# Side-chain changes in a minibinder against a DUF211 protein

The target is a DUF211 domain-containing protein from Thermoprotei.

Target sequence: MDGEMEGEEGTEAGIVRLVLDVLKPREISLEDLALAVGEVEGVDAVDITVTEVDSRTETLKISINGEDISLDDIENVLNEYSTIIRSIDAISVRRIREKVEK

Starting binder sequence: MSEEDELEITLEIPRGDYPKKYLEEEFIPEDEEDQEALDFARRIAKKFLGKYFSKAFIIVTITKGKKKKELVFEWEKN

In silico complex, binder last:
Amino acid sequence: MDGEMEGEEGTEAGIVRLVLDVLKPREISLEDLALAVGEVEGVDAVDITVTEVDSRTETLKISINGEDISLDDIENVLNEYSTIIRSIDAISVRRIREKVEK
Amino acid sequence: MSEEDELEITLEIPRGDYPKKYLEEEFIPEDEEDQEALDFARRIAKKFLGKYFSKAFIIVTITKGKKKKELVFEWEKN
Repeated sequence: MDGEMEGEEGTEAGIVRLVLDVLKPREISLEDLALAVGEVEGVDAVDITVTEVDSRTETLKISINGEDISLDDIENVLNEYSTIIRSIDAISVRRIREKVEK
Repeated sequence: MSEEDELEITLEIPRGDYPKKYLEEEFIPEDEEDQEALDFARRIAKKFLGKYFSKAFIIVTITKGKKKKELVFEWEKN
């Protein structure tokens, strides 16, 4: 039998910031999308900037801040609004090790 | 100095042309803390970036309290 030593316990970190490059259909409300992303567990703030517009779509920069954000949950919400992640521009992860003080 | 226990790693993936500083030199880890942080950044890249990139140059910003270091590495899915 293999040993039981797994490295998963050493990963006490969560995503605190995501910057995504996404493509949204023109007809989808930017406000609706922003509110939906903001309701994902762990999300504290959502900022969306339109970076490019063509006849059928808008390219957005979505900045998401929070604590222990699930990228899968964010992607699922975006897909519910026919919005596709094209790339990740930035991702921030925070790991905090608290010590017992005397 | 409890603020020294917080570690934040930011991976930035430049779009388009690579910034010119990558063409000059790469940062090399100087000690065990730098190496540990780089190893952590590589795990994060593997976990999250493989769906979107097969290869990338990644700017890694390591923040411990008020000190920041910037590292650059080439990441490849395979």

All structures and effects described here come from computer prediction, and no binding was measured.

## The binder's first strand

The Asp5→Trp mutant is predicted to bind more weakly than the starting design. Binder Asp5 makes a backbone hydrogen bond with target Arg97 and a salt bridge with target Lys99, whereas Trp makes no lasting contact. An acid probably suits this basic stretch better than a bulky, neutral ring.

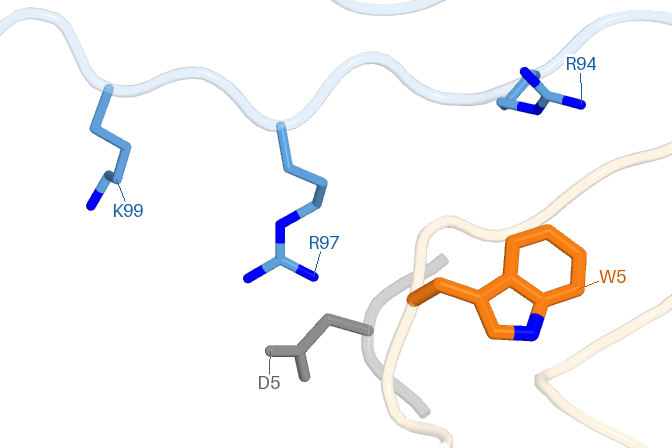
Asp5→Trp near target Arg94, Arg97 and Lys99, with the old side chain in gray, the new one in orange and target residues in blue. The close-ups each come from a single predicted structure, whose polar contacts are dashed; a bond that most other predictions lack is treated as absent in the text.

Ile9→Asn comes out far behind the starting design in the prediction. The backbone of binder Ile9 hydrogen-bonds to target Val93, but with Asn the binder cannot be placed reliably. Asn could form the same backbone bond, so the likely problem is a polar amide in a hydrophobic setting.

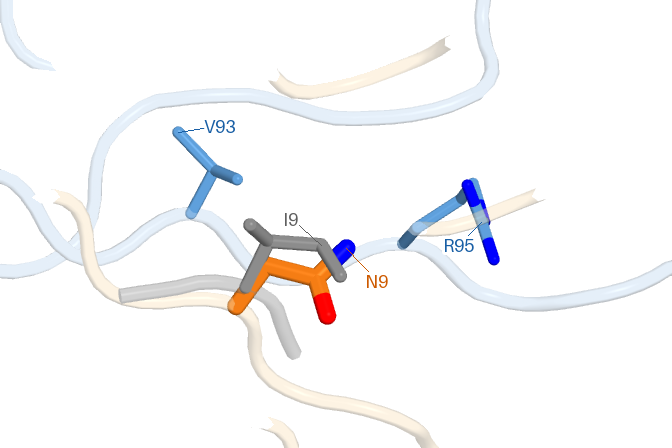
Ile9→Asn beside target Val93 and Arg95.

With Ile9→Ser, the binder is predicted to bind much more weakly. Its position is again uncertain, leaving no clear pairing with target Val93. Ser is small, polar and less inclined than Ile to form a strand, any of which could matter.

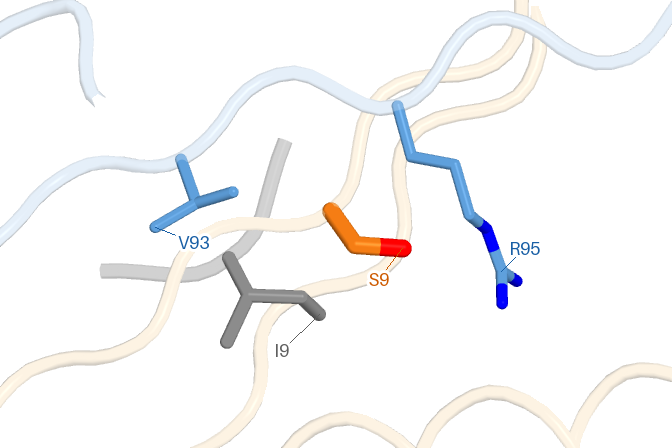
Ile9→Ser beside target Val93 and Arg95.

Ile9→Val comes out ahead in the prediction and becomes the best design so far. The backbone bond to target Val93 is unchanged, so the contacts do not explain the gain. Val keeps the branched, hydrophobic character of Ile and may fit more easily with one carbon fewer.

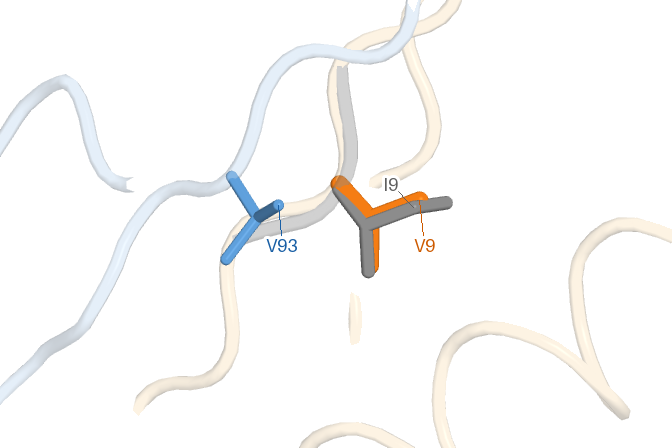
Ile9→Val beside target Val93.

The Val9→Phe mutant is predicted to bind far more weakly, so Val9 stays. The pairing with target Val93 gives way to an uncertain placement. Together, the variants suggest that position 9 needs a hydrophobic side chain but has no room for a ring.

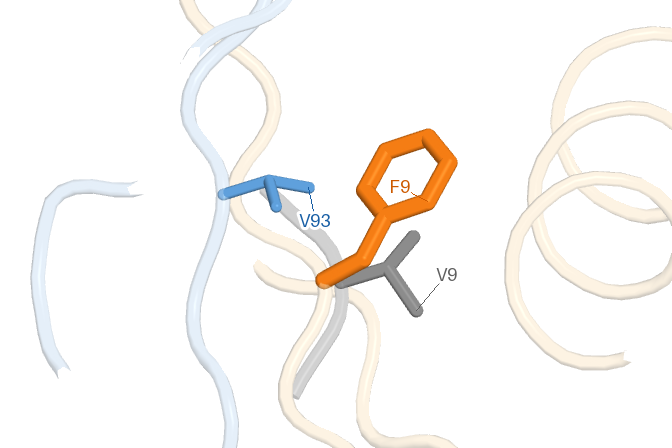
Val9→Phe beside target Val93.

## The binder's helices and adjoining loop

Lys47→Trp, in the second helix, falls far behind the best design so far in the prediction. Binder Lys47 only grazes target Met5, yet Trp leaves no dependable model of the complex. So marginal a contact does not account for the loss, although a large ring might crowd its neighbors.

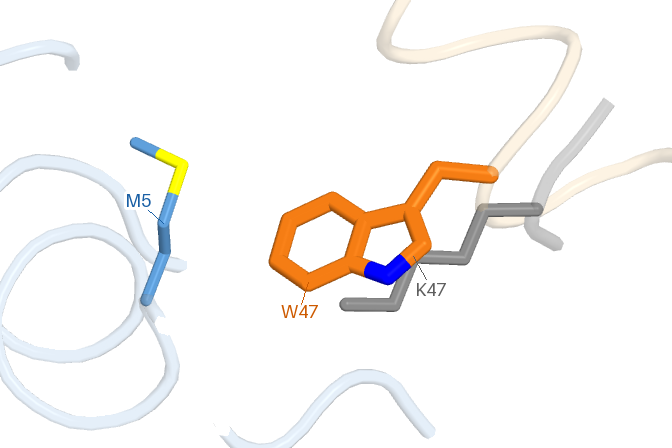
Lys47→Trp near target Met5.

The mutant combining Phe48→Gly, Lys51→Ile and Phe53→Leu is predicted to bind much more weakly. Binder Phe48 rests against target Ile15, Leu71 and Ile91, Lys51 pairs with target Glu75, and Phe53 brushes target Ser87 and Ile88. None of the replacements holds a contact, and binder Glu6 and Glu36 also lose contacts with target Arg94 and Arg95, respectively. Uncovering a hydrophobic patch and removing a charge pair could both hurt, but their effects cannot be separated.

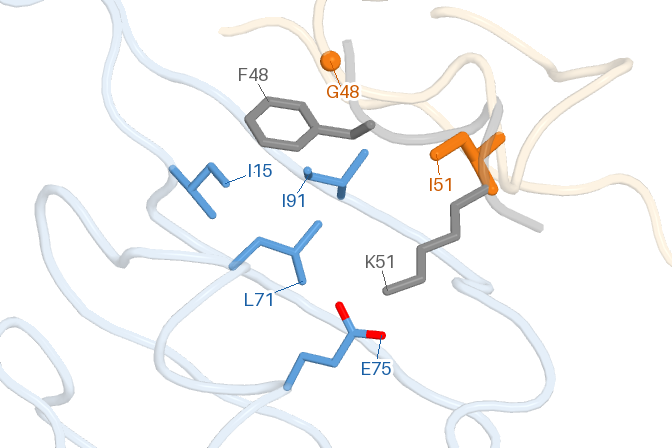
Phe48→Gly and Lys51→Ile with target Ile15, Leu71, Glu75 and Ile91.

Leu23→Ser leaves predicted binding about the same and is not kept. Neither side chain at this site in the first helix engages the target. Elsewhere, binder Glu4 gains a contact with target Ile96, while Phe48 loses one with target Leu71.

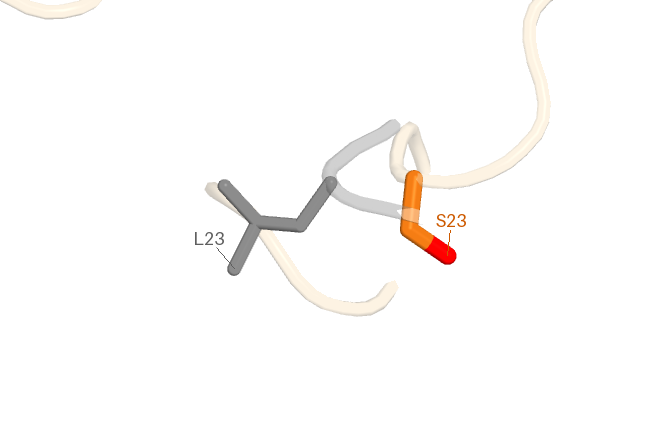
Leu23→Ser, with the old binder laid onto the new pose and no target residue close enough to draw.

Together, Glu36→Lys, Phe48→Tyr and Lys51→Arg come out level with the best design so far in the prediction, and are not carried forward. Binder Lys36 gives up the salt bridges that Glu makes with target Arg95 and Arg97. Tyr48 still covers target Ile15 and Ile91 but not Leu71, and Arg51 pairs with target Asp72 as well as Glu75. The added charge pairing may offset the losses, or each change may matter little.

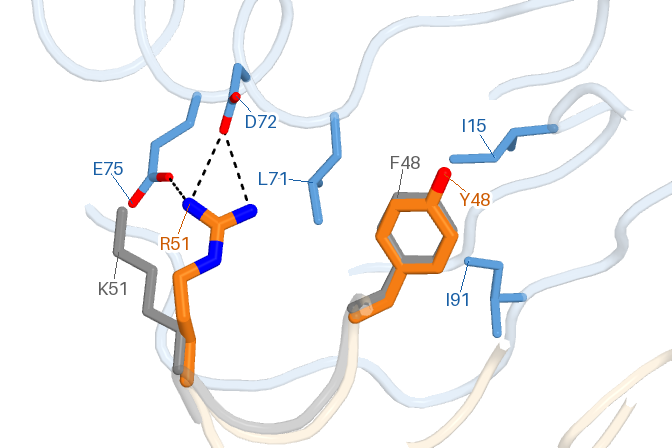
Phe48→Tyr and Lys51→Arg with target Ile15, Leu71, Asp72, Glu75 and Ile91.

For Phe40→Gln, the binder is predicted to bind far more weakly. Binder Phe40 lies against target Val93 and Arg95, and with Gln no reliable arrangement emerges. A flat ring can cover both a valine and the hydrocarbon stem of an arginine, which a flexible, polar side chain probably does poorly.

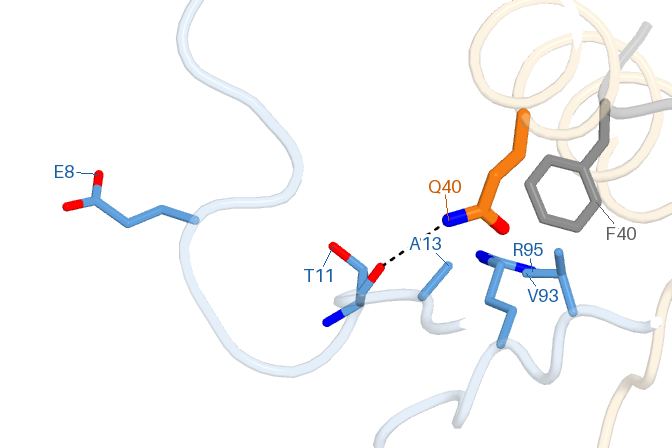
Phe40→Gln with target residues including Ala13, Val93 and Arg95.

The mutant with Glu36→Asn, Phe40→Ala and Phe48→Leu comes out well behind in the prediction. Binder Asn36 and Ala40 lose hold of the target, while Leu48 retains target Leu71 and Ile91 but not Ile15. Binder Glu6 gains a salt bridge to target Arg97, but Asp5 loses its backbone bond there and Leu49 leaves target Ile88. Losing the ring at position 40 is a plausible cause, given the Gln result, though it is not isolated here.

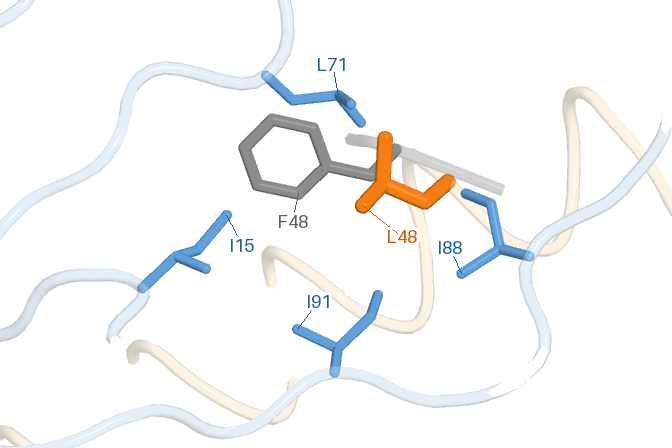
Phe48→Leu with target Ile15, Leu71, Ile88 and Ile91.

Tyr52→Lys, in the loop after the second helix, is predicted to bind much more weakly. Binder Tyr52 nestles against target Ile85, Ser87 and Ile88, whereas the Lys mutant has no well-defined position. A slender, charged side chain is probably a poor cover for these isoleucines.

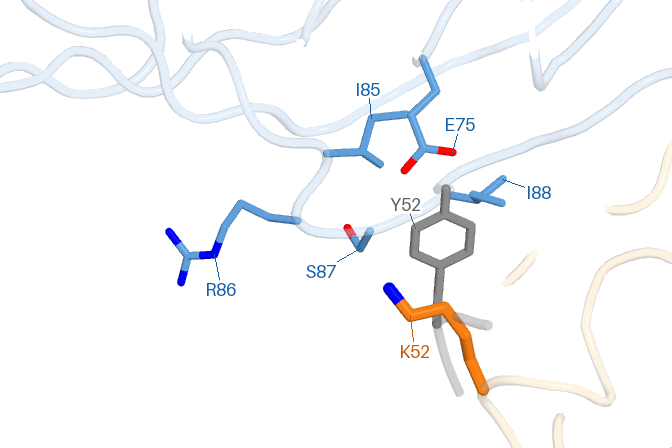
Tyr52→Lys with target Glu75, Ile85, Arg86, Ser87 and Ile88.

## The binder's amino-terminal segment

The Met1→Gly mutant is predicted to bind more tightly and, with Val9 retained, becomes the best design so far. Neither Met nor Gly makes a stable target contact. However, binder Glu3 gains a backbone hydrogen bond with target Lys99, and Glu4 settles against target Ile96. A smaller, more flexible terminus may let the strand pairing extend.

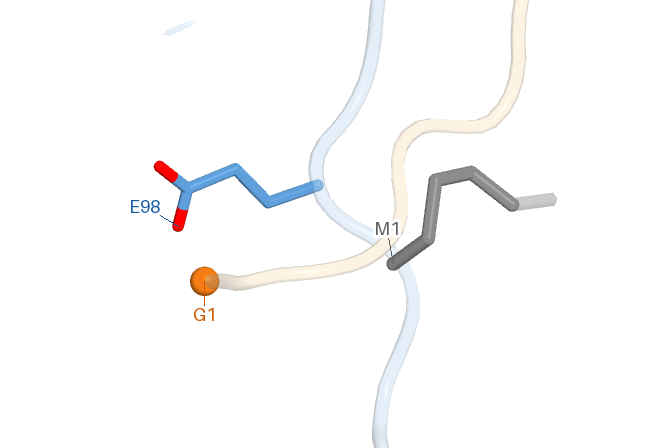
Met1→Gly near target Glu98, with the old binder laid onto the new pose.

Glu6→Ile makes little difference to predicted binding and is not adopted. Binder Glu6 touches target Arg94 and Ile96 and forms a salt bridge with the arginine, while Ile keeps only the packing against Arg94. The salt bridge thus seems dispensable, or Ile may compensate through its preference for strands.

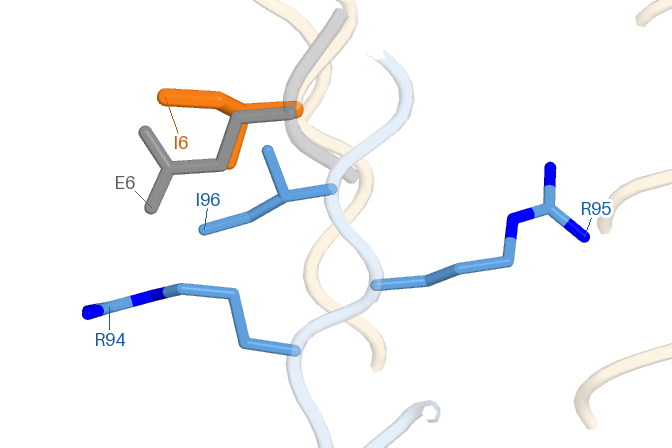
Glu6→Ile with target Arg94, Arg95 and Ile96.

## The strand and helices in combination

Leu7→Met, Lys20→Pro and Ile44→Val together come out behind the best design so far in the prediction. Binder Met7 keeps the backbone bond to target Arg95, and position 20 makes no sustained contact before or after. Val44 still meets target Val93 but, unlike Ile, misses Ile91. Binder Glu8 gains packing against target Arg94, while Glu3 loses its bond to target Lys99. Either the shorter side chain at 44 or a proline in the first helix could contribute.

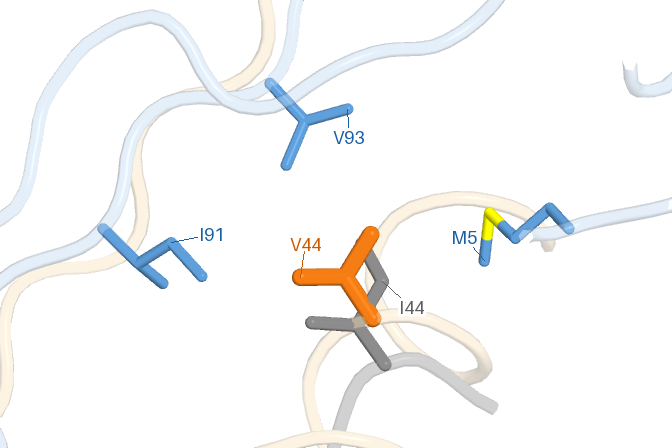
Ile44→Val with target Met5, Ile91 and Val93.

With Ile13→His, Arg43→His and Tyr52→Phe, the binder is predicted to bind far more weakly. Binder His13 preserves the backbone bond to target Asp89, and His43 removes a positive charge from beside target Arg95. Phe52 contacts target Leu71 and Ile88, whereas Tyr spans Ile85 through Ile88. The binder shifts, and its Glu3, Glu4 and Asp5 lose contacts with target Lys99, Ile96 and Arg97. No single change can be blamed.

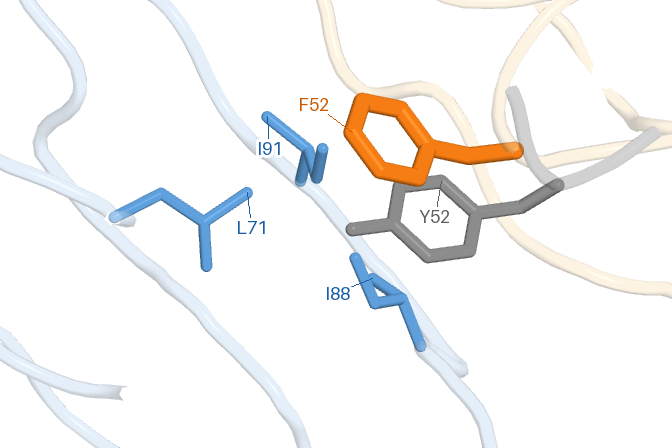
Tyr52→Phe with target Leu71, Ile88 and Ile91, with the old binder laid onto the new pose.

The mutant carrying Leu7→Met, Arg43→Glu and Phe53→Leu comes out ahead in the prediction, and these changes are kept. Binder Met7 adds packing against target Arg95 to its backbone bond. Glu43 forms no steady contact but removes the like charge near that arginine, and Leu53 touches target Ile88 more lightly than Phe does. Binder Tyr52 gains a hydrogen bond to target Glu75 and loses contact with Ser87. Reduced repulsion and better packing are plausible reasons, but each position is also changed in a mutant that falls behind, and none can be credited alone.

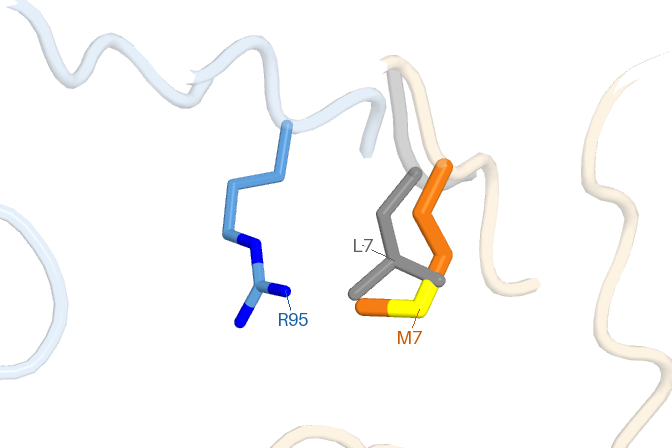
Leu7→Met beside target Arg95.

## The resulting complex

The best design overall carries Met1→Gly, Leu7→Met, Ile9→Val, Arg43→Glu and Phe53→Leu. It is predicted to bind much more tightly than the starting design, with a confidently modelled interface.

Final binder sequence: GSEEDEMEVTLEIPRGDYPKKYLEEEFIPEDEEDQEALDFAREIAKKFLGKYLSKAFIIVTITKGKKKKELVFEWEKN

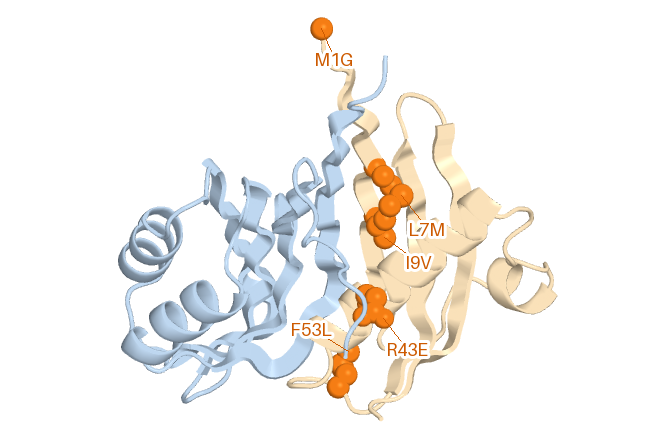
The final complex, with the target in pale blue, the binder in pale orange and side chains that differ from the start as orange spheres.

## What the target wants from a binder

The predictions favor a binder strand whose backbone, at positions 3 to 13, pairs with the target between Lys99 and Asp89. Position 9 is especially sensitive: Val fares best and Ile next, while Asn, Ser and Phe fare badly. Asp is preferred to Trp at position 5, Gly to Met at position 1, and position 6 tolerates losing its charge.

Beside that strand, the favored designs cover hydrophobic target surface with binder Phe40 on Val93, Ile44 on Ile91 and Val93, Phe48 on Ile15, Leu71 and Ile91, and Tyr52 on Ile85 and Ile88. Single changes support keeping the rings at 40 and 52, while the evidence for 44 and 48 comes only from combinations.

The best design also has complementary charges, with binder Glu36 facing target Arg95 and Arg97, Lys51 facing target Glu75, Arg15 facing target Asp89, and Glu replacing the Arg near target Arg95. Their individual value is less certain. The predictions argue most clearly against polar or bulky residues at binder position 9, Trp at 47, and flexible polar replacements for Phe40 or Tyr52.